The surface covered by this nanobody spans a helix with exposed acidic side chains, the neighboring strands and a stretch of loop near the target's N-terminus. The target is a DUF4878 domain-containing protein from Planctomycetia, possibly a single domain of it.

Target sequence: MMRITVLCLLTAFLFGCGDKKSELPDMGGDDGRAVAELVEEMSDATSNTKKLNKLFANGSKPPELSKLKGCMFYIVGKPTVSGTSAEAKVKIDKGAQSSEKDWTFEKVGDKWKIKTAPL

Starting nanobody sequence: QVQLVESGGGVVQTGDSLMLSCTVSGHRFSRRDFGWFRQTPRKQREFVAAILWSGGRTIYGNSVKGRFTVSRDNAKNMVYLRMNSLKPEDTAVYFCAVISVPDSGTIEELWVYYWGQGTQVTVSS

Co-folded model of the target and the binder:
Amino acid sequence: MMRITVLCLLTAFLFGCGDKKSELPDMGGDDGRAVAELVEEMSDATSNTKKLNKLFANGSKPPELSKLKGCMFYIVGKPTVSGTSAEAKVKIDKGAQSSEKDWTFEKVGDKWKIKTAPL
Amino acid sequence: QVQLVESGGGVVQTGDSLMLSCTVSGHRFSRRDFGWFRQTPRKQREFVAAILWSGGRTIYGNSVKGRFTVSRDNAKNMVYLRMNSLKPEDTAVYFCAVISVPDSGTIEELWVYYWGQGTQVTVSS
């Protein structure tokens, strides 16, 4: 029910449920949401090589865990999605320090993965 | 997989106060930014307020500044919106959300990770 209600709020213009959902923030659809969730999951992977590797595309190099220690990651703004490629700005917090970097993503089958994650 | 559930909505009169609560599931609550938004049938969504995890900083929309106060309780995983001096123009469905805000504080570039279900606030003349 919650998922259906959220989809109705987000997709009401597709189902004709009044126009309340057209007035909610545009989250970039399912692809944009998936990209944003990868960025959030990076914050849970900073000390776990197995988790970290699962977020990255085959052949891509994740950052070393030593460089991830103490970092939190947050997407900034709406991801730019073009077919099976995407780009997003990511805020990187470490202690009192913060920076913003451009990350790239690719879709493999039905799953999005991180391609590059500069720090 | 974060769930947000708003409560405290209802029907009140012009000039009244009301406090909305948002219960947030999951861990890392103390490291998340939260926002309040509102939606009316006739208007686009409106940013109401945000509370950032770092420094406890708050940001308010111009239409509510001075009247509304956002706060959080990290021990209870709760976010609050206290609304004073309510006006008919404040009538809306209010949503809490997990958000991220750029370092600039520019709300036009914020991202919403998760939305709550919404709670109706109706302010009578």

Residues are numbered sequentially along each chain, without an antibody numbering scheme. All structures here are models, and every effect on binding is a computed estimate that no experiment has tested.

At the outset, the binder's CDR1 arginines R28 and R32 form salt bridges to the target's helix, while CDR3 lies across the helix and strands. Each design is compared with the parent sequence, the best one found up to that point.

## Design 1: Y114N

The binder's Y114, in CDR3, rests against E40 on the target's helix. With asparagine in its place, the design is expected to be a much weaker binder. Modeling finds no reliable placement for it, so its contacts are unknown. Asparagine can still hydrogen-bond, but it probably lacks the reach and flat surface with which tyrosine meets the helix. The edit is dropped.

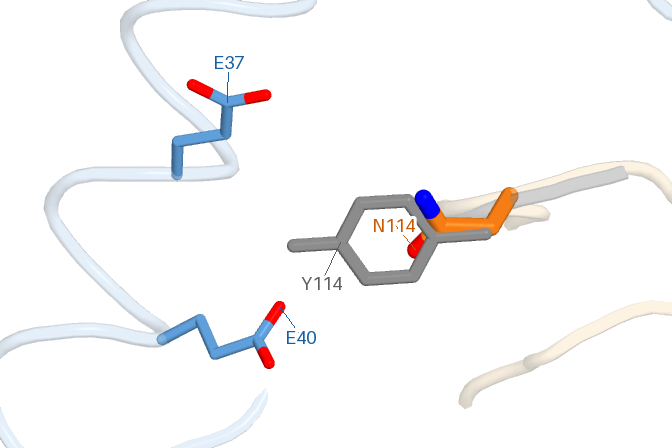
Y114N is overlaid on the earlier pose near target E37 and E40, with the old side chain in gray, the new one in orange and target residues in blue. These views use one predicted model apiece and draw its polar contacts as dashes; the description keeps to bonds found in a majority of the models.

## Design 2: P102G and W111Y

Both edits fall in CDR3. The binder's P102 leans on target V76, while W111 nestles among target M27, G32, R33, A36, I75, K78 and P79. The edited nanobody is expected to be a much stronger binder, and it becomes the parent sequence.

G102 only grazes target V76 and E100. Y111 keeps target M27, A36, I75 and P79 and adds G77, but gives up G32, R33 and K78. Elsewhere, binder E109 settles against target V76, though also near the like-charged E100. Binder D103 loses its salt bridge to target K91, and Y114 leaves target E40. Replacing a rigid proline with glycine may let the loop settle more comfortably, but this design alone cannot separate the two edits.

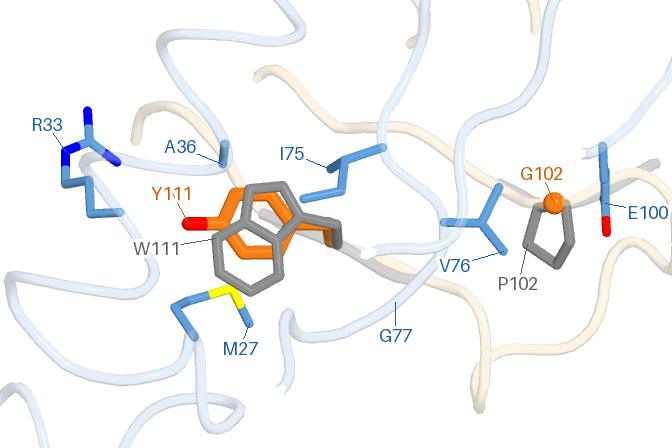
P102G and W111Y are shown with target M27, R33, A36, I75, V76, G77 and E100.

## Design 3: Y111W

This edit returns tryptophan to binder position 111, where tyrosine touches target M27, A36, I75, G77 and P79. The result is expected to be a stronger binder and takes over as the parent sequence, retaining G102.

W111 regains target G32, R33 and K78, suggesting that its double ring fills this largely nonpolar site more completely. Binder H27 now meets target D44, and the framework residues R45 and F47 form backbone hydrogen bonds with target L24 and S22, respectively. Since tryptophan is preferred here, the previous gain appears to come from P102G.

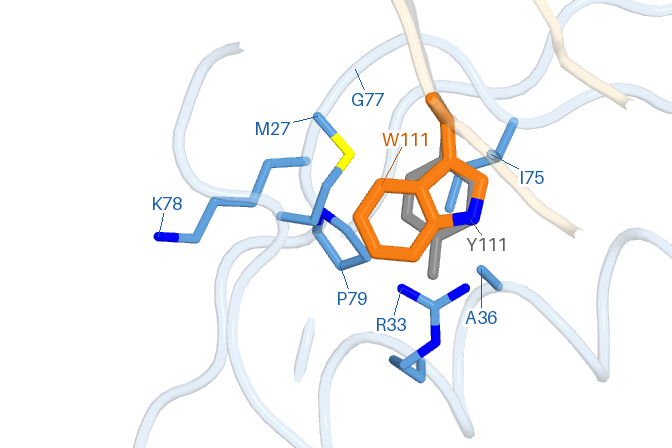
Y111W is shown with the old binder overlaid on the new pose, among target M27, R33, A36, I75, G77, K78 and P79.

## Design 4: L110K and Y113R

In CDR3, L110 brushes target L24, M27 and G77. Binder Y113 lies against target A36, E40 and I75 and hydrogen-bonds to the I75 backbone. Making both positions basic is expected to give a much weaker binder, and the parent sequence stays.

The model cannot place this variant with confidence. Arginine might seem a good partner for target E40, but it would not readily reproduce tyrosine's combination of ring packing and a well-placed hydroxyl. Lysine also brings charge into mostly nonpolar surroundings. Either edit could be responsible.

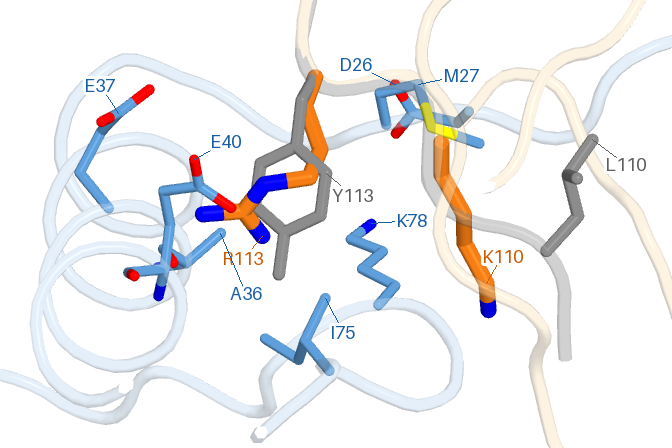
L110K and Y113R are overlaid on the earlier pose near target D26, M27, A36, E37, E40, I75 and K78.

## Design 5: V101F

The binder's V101, in CDR3, uses its backbone to hydrogen-bond with target K91. A much weaker binder is expected with phenylalanine here, so the edit is set aside.

The nanobody shifts on the target and the bond to K91 disappears. F101 merely skims target V76 and G77, while binder I107 loses target P25. The bulky ring probably cannot be accommodated with the loop in its former position.

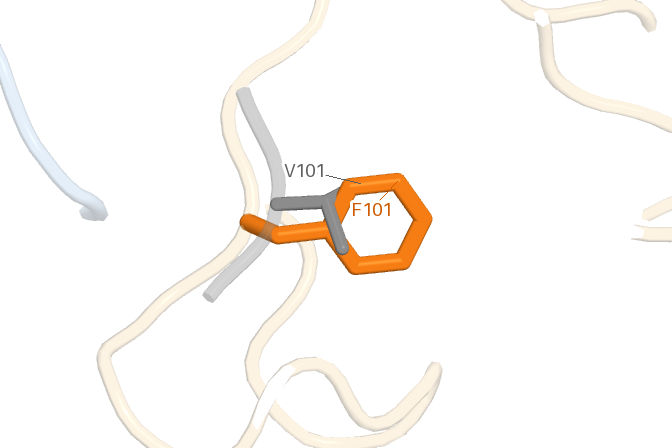
V101F is shown with the old binder overlaid on the new pose, with no target residue near enough to be drawn.

## Design 6: G102F and I107W

Two large aromatic side chains enter CDR3. They replace G102, which lightly touches target V76 and E100, and I107, which sits against target S22 and P25. This design is expected to be a much weaker binder and is not kept.

No dependable complex emerges. Phenylalanine may remove the backbone freedom of glycine, or tryptophan may crowd the target's N-terminal stretch, but the two effects cannot be told apart.

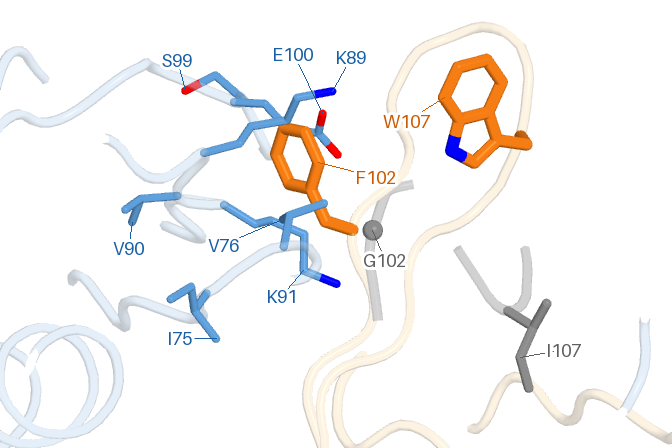
G102F and I107W are overlaid on the earlier pose near target I75, V76, K89, V90, K91, S99 and E100.

## Design 7: S100Y

The binder's S100, in CDR3, touches target Y74 and hydrogen-bonds to the backbone of target I75. The tyrosine variant is expected to be a much weaker binder, leaving the parent sequence unchanged.

Its position on the target is unresolved. Both residues carry a hydroxyl, but tyrosine holds it much farther from the main chain. A short side chain is probably needed where the loop runs so close to the target's strand.

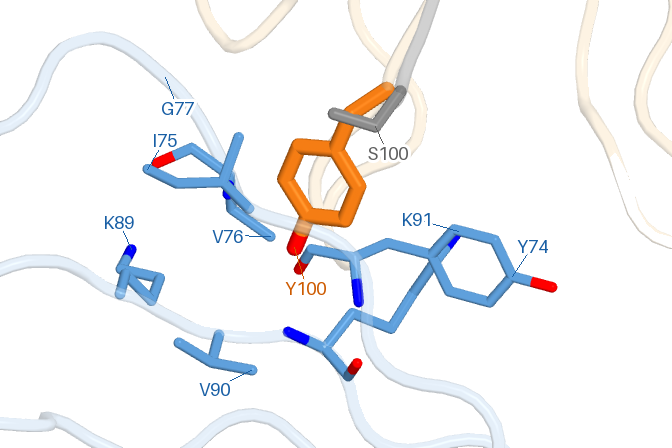
S100Y is overlaid on the earlier pose near target Y74, I75, V76, G77, K89, V90 and K91.

## Design 8: R32A and D33S

At the end of CDR1, R32 forms a salt bridge with target E40, and D33 makes only glancing contact with target K91. Removing both charges is expected to yield a much weaker binder, and neither edit is retained.

Modeling offers no trustworthy arrangement of the two proteins. Loss of the salt bridge is a plausible cause, since alanine has neither the charge nor the length to make it, but D33S may contribute too.

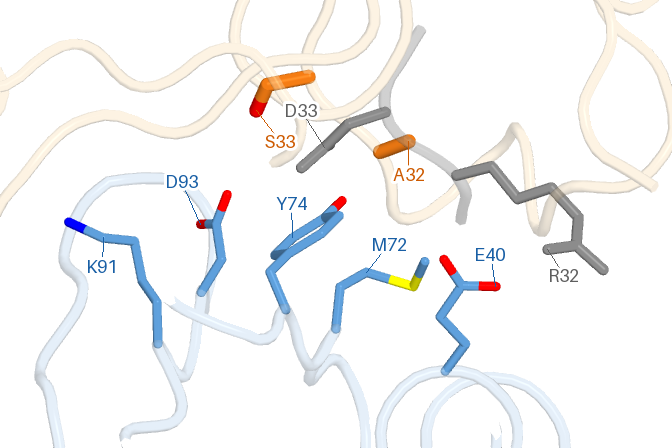
R32A and D33S are shown with target E40, M72, Y74, K91 and D93.

## Design 9: R28G and S100G

The binder's R28, in CDR1, forms salt bridges with target E40 and D44, hydrogen-bonds to the E40 backbone and lies against M72. Binder S100 contacts target Y74 and the I75 backbone. With glycine at both positions, the nanobody is expected to be a much weaker binder, and the parent sequence stands.

The binding geometry is left uncertain. Glycine can supply none of these side-chain interactions and may loosen both loops, although the share of each edit is unknown.

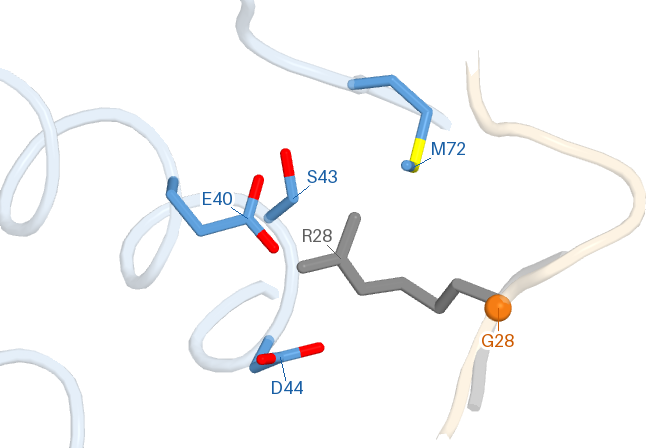
R28G is overlaid on the earlier pose near target E40, S43, D44 and M72.

## Design 10: Y113H

Histidine replaces binder Y113, which spans target A36, E40 and I75 and bonds to the I75 backbone. This design is expected to be a weaker binder and is passed over.

H113 holds on to target E40 but no longer reaches A36 or I75. Binder S100 now presses against target I75 but loses its own hydrogen bond to that backbone. The smaller ring seems to preserve part of tyrosine's role while being too short to bridge helix and strand.

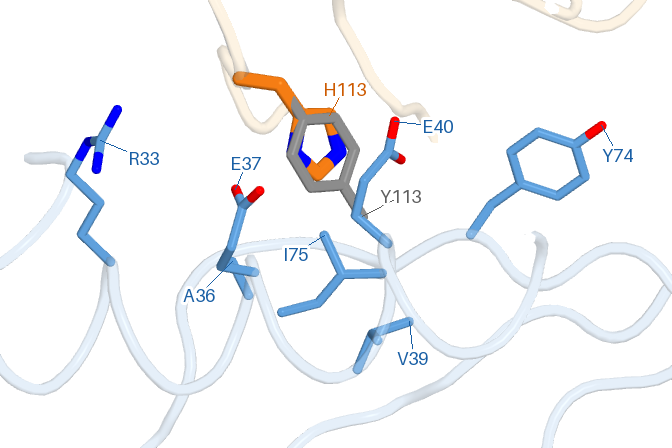
Y113H is shown with target R33, A36, E37, V39, E40, Y74 and I75.

## Design 11: L110Q

The binder's L110 has only faint contact with target L24, M27 and G77. Glutamine at this position is expected to make a much weaker binder, so leucine stays.

The variant has no convincing docked structure, and such light contacts do not explain so large an effect. Leucine may help shape CDR3 or shield a nonpolar patch, which a polar side chain would do poorly.

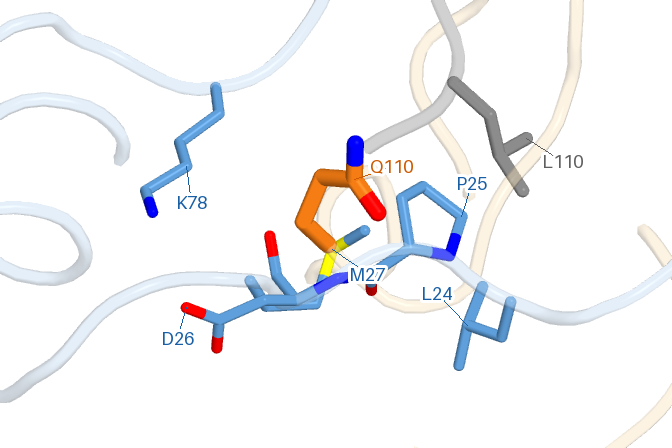
L110Q is overlaid on the earlier pose near target L24, P25, D26, M27 and K78.

## Design 12: Y114I

In the current parent sequence, binder Y114 lies against target E37 and hydrogen-bonds to it. The expectation for isoleucine is a much weaker binder, and the edit is discarded.

No clear binding mode is found. Neither the polar asparagine tried earlier nor the nonpolar isoleucine substitutes for tyrosine, suggesting that this position benefits from a long ring and a polar tip together.

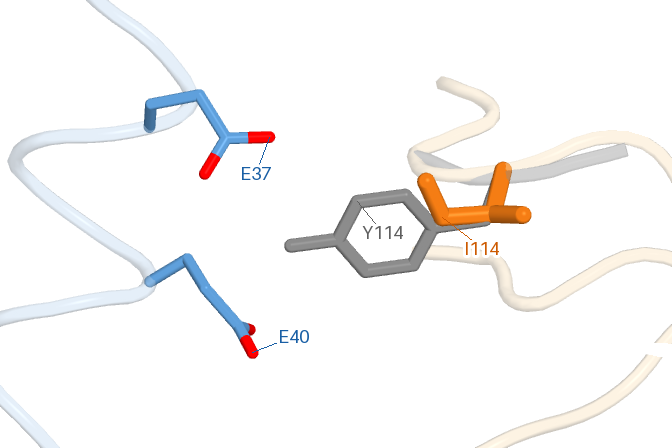
Y114I is overlaid on the earlier pose near target E37 and E40.

## Design 13: D103N and Y113K

In CDR3, D103 makes a backbone hydrogen bond with target E100, whose negative charge lies close to its own. Binder Y113 bridges target A36, E40 and I75. Together, these edits are expected to produce a much weaker binder, and neither is carried forward.

The model does not settle on a credible complex. Asparagine should ease the repulsion, but any benefit is hidden in the pair. The result fits the other replacements of Y113, which suggest that its shape matters more than a positive charge near the acidic helix.

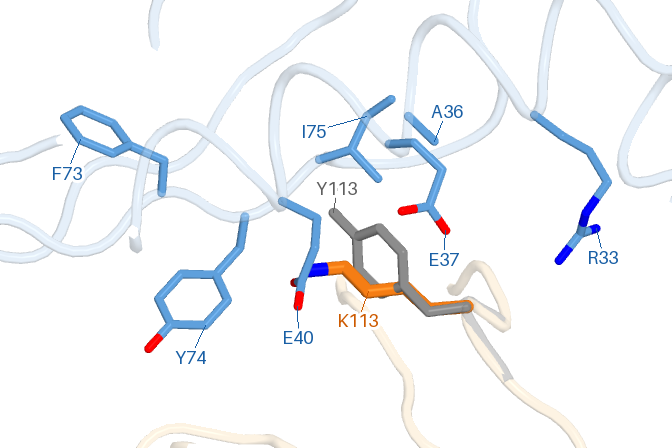
Y113K is overlaid on the earlier pose near target R33, A36, E37, E40, F73, Y74 and I75.

## Design 14: W111F

Phenylalanine replaces binder W111, which is surrounded by target M27, G32, R33, A36, I75, K78 and P79. The design is expected to be a much weaker binder, and tryptophan remains.

F111 reaches only target M27, A36 and I75. Binder L110 picks up target P25, but framework residues R45 and F47 lose their backbone bonds to target L24 and S22, and E46 loses S22. Predictions thus favor tryptophan, then tyrosine, then phenylalanine, apparently following how fully each occupies the site.

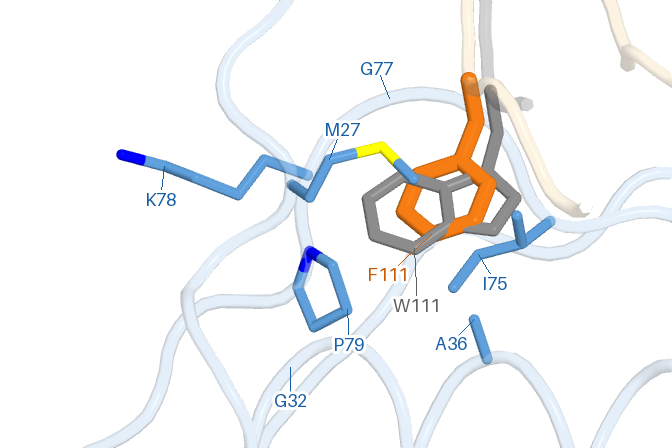
W111F is shown with target M27, G32, A36, I75, G77, K78 and P79.

## Design 15: V101A and E108K

In CDR3, V101 bonds through its backbone to target K91, and E108 just grazes target G77. The pair of edits is expected to give a weaker binder and is not adopted.

A101 keeps the backbone bond, and K108 remains in light contact with target G77. The nanobody nevertheless shifts. Binder R45 and F47 lose their backbone bonds to target L24 and S22, and target P25 trades binder I107 for L110. Either the smaller side chain or the reversed charge may reposition CDR3.

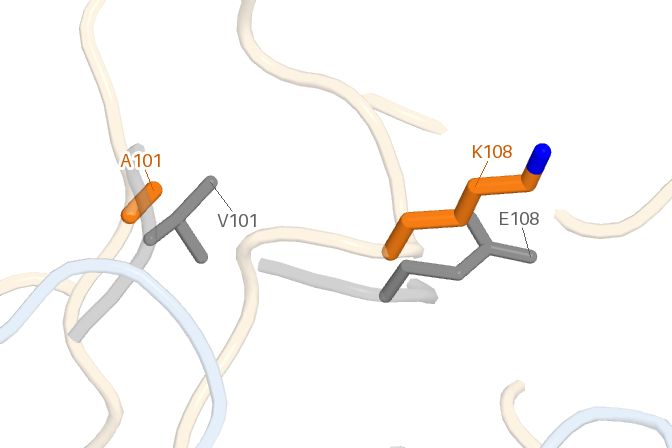
V101A and E108K are shown, with no target residue close enough to be drawn.

## What the target asks of a binder

The best sequence overall is that of design 3: QVQLVESGGGVVQTGDSLMLSCTVSGHRFSRRDFGWFRQTPRKQREFVAAILWSGGRTIYGNSVKGRFTVSRDNAKNMVYLRMNSLKPEDTAVYFCAVISVGDSGTIEELWVYYWGQGTQVTVSS

It differs from the start only by P102G and is expected to be a much stronger binder, although its modeled interface is only moderately confident.

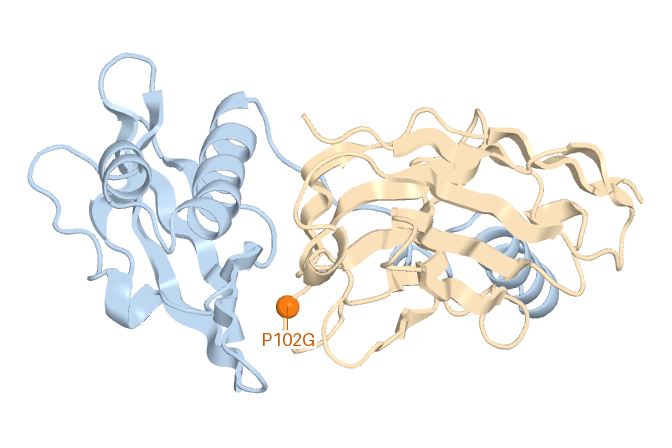
The whole final complex shows the target in pale blue, the binder in pale orange and the position changed from the start as orange spheres.

The predictions favor a CDR3 with tryptophan at 111 to fill the site around target M27, A36, I75 and P79, tyrosine at 113 to link helix and strand, and tyrosine at 114 to meet target E37. They prefer glycine to proline at 102, with a short serine at 100, a compact valine at 101 and a nonpolar leucine at 110. In CDR1, R28 and R32 complement the target's acidic E40 and D44 patch, though each was changed only alongside another edit. The better models also keep the framework's backbone bonds to target S22 and L24.

The predictions disfavor shrinking the CDR3 aromatic residues, adding bulky rings at binder positions 100 and 101, making 110 polar, and trading Y113 for a positive charge simply because the nearby target surface is acidic.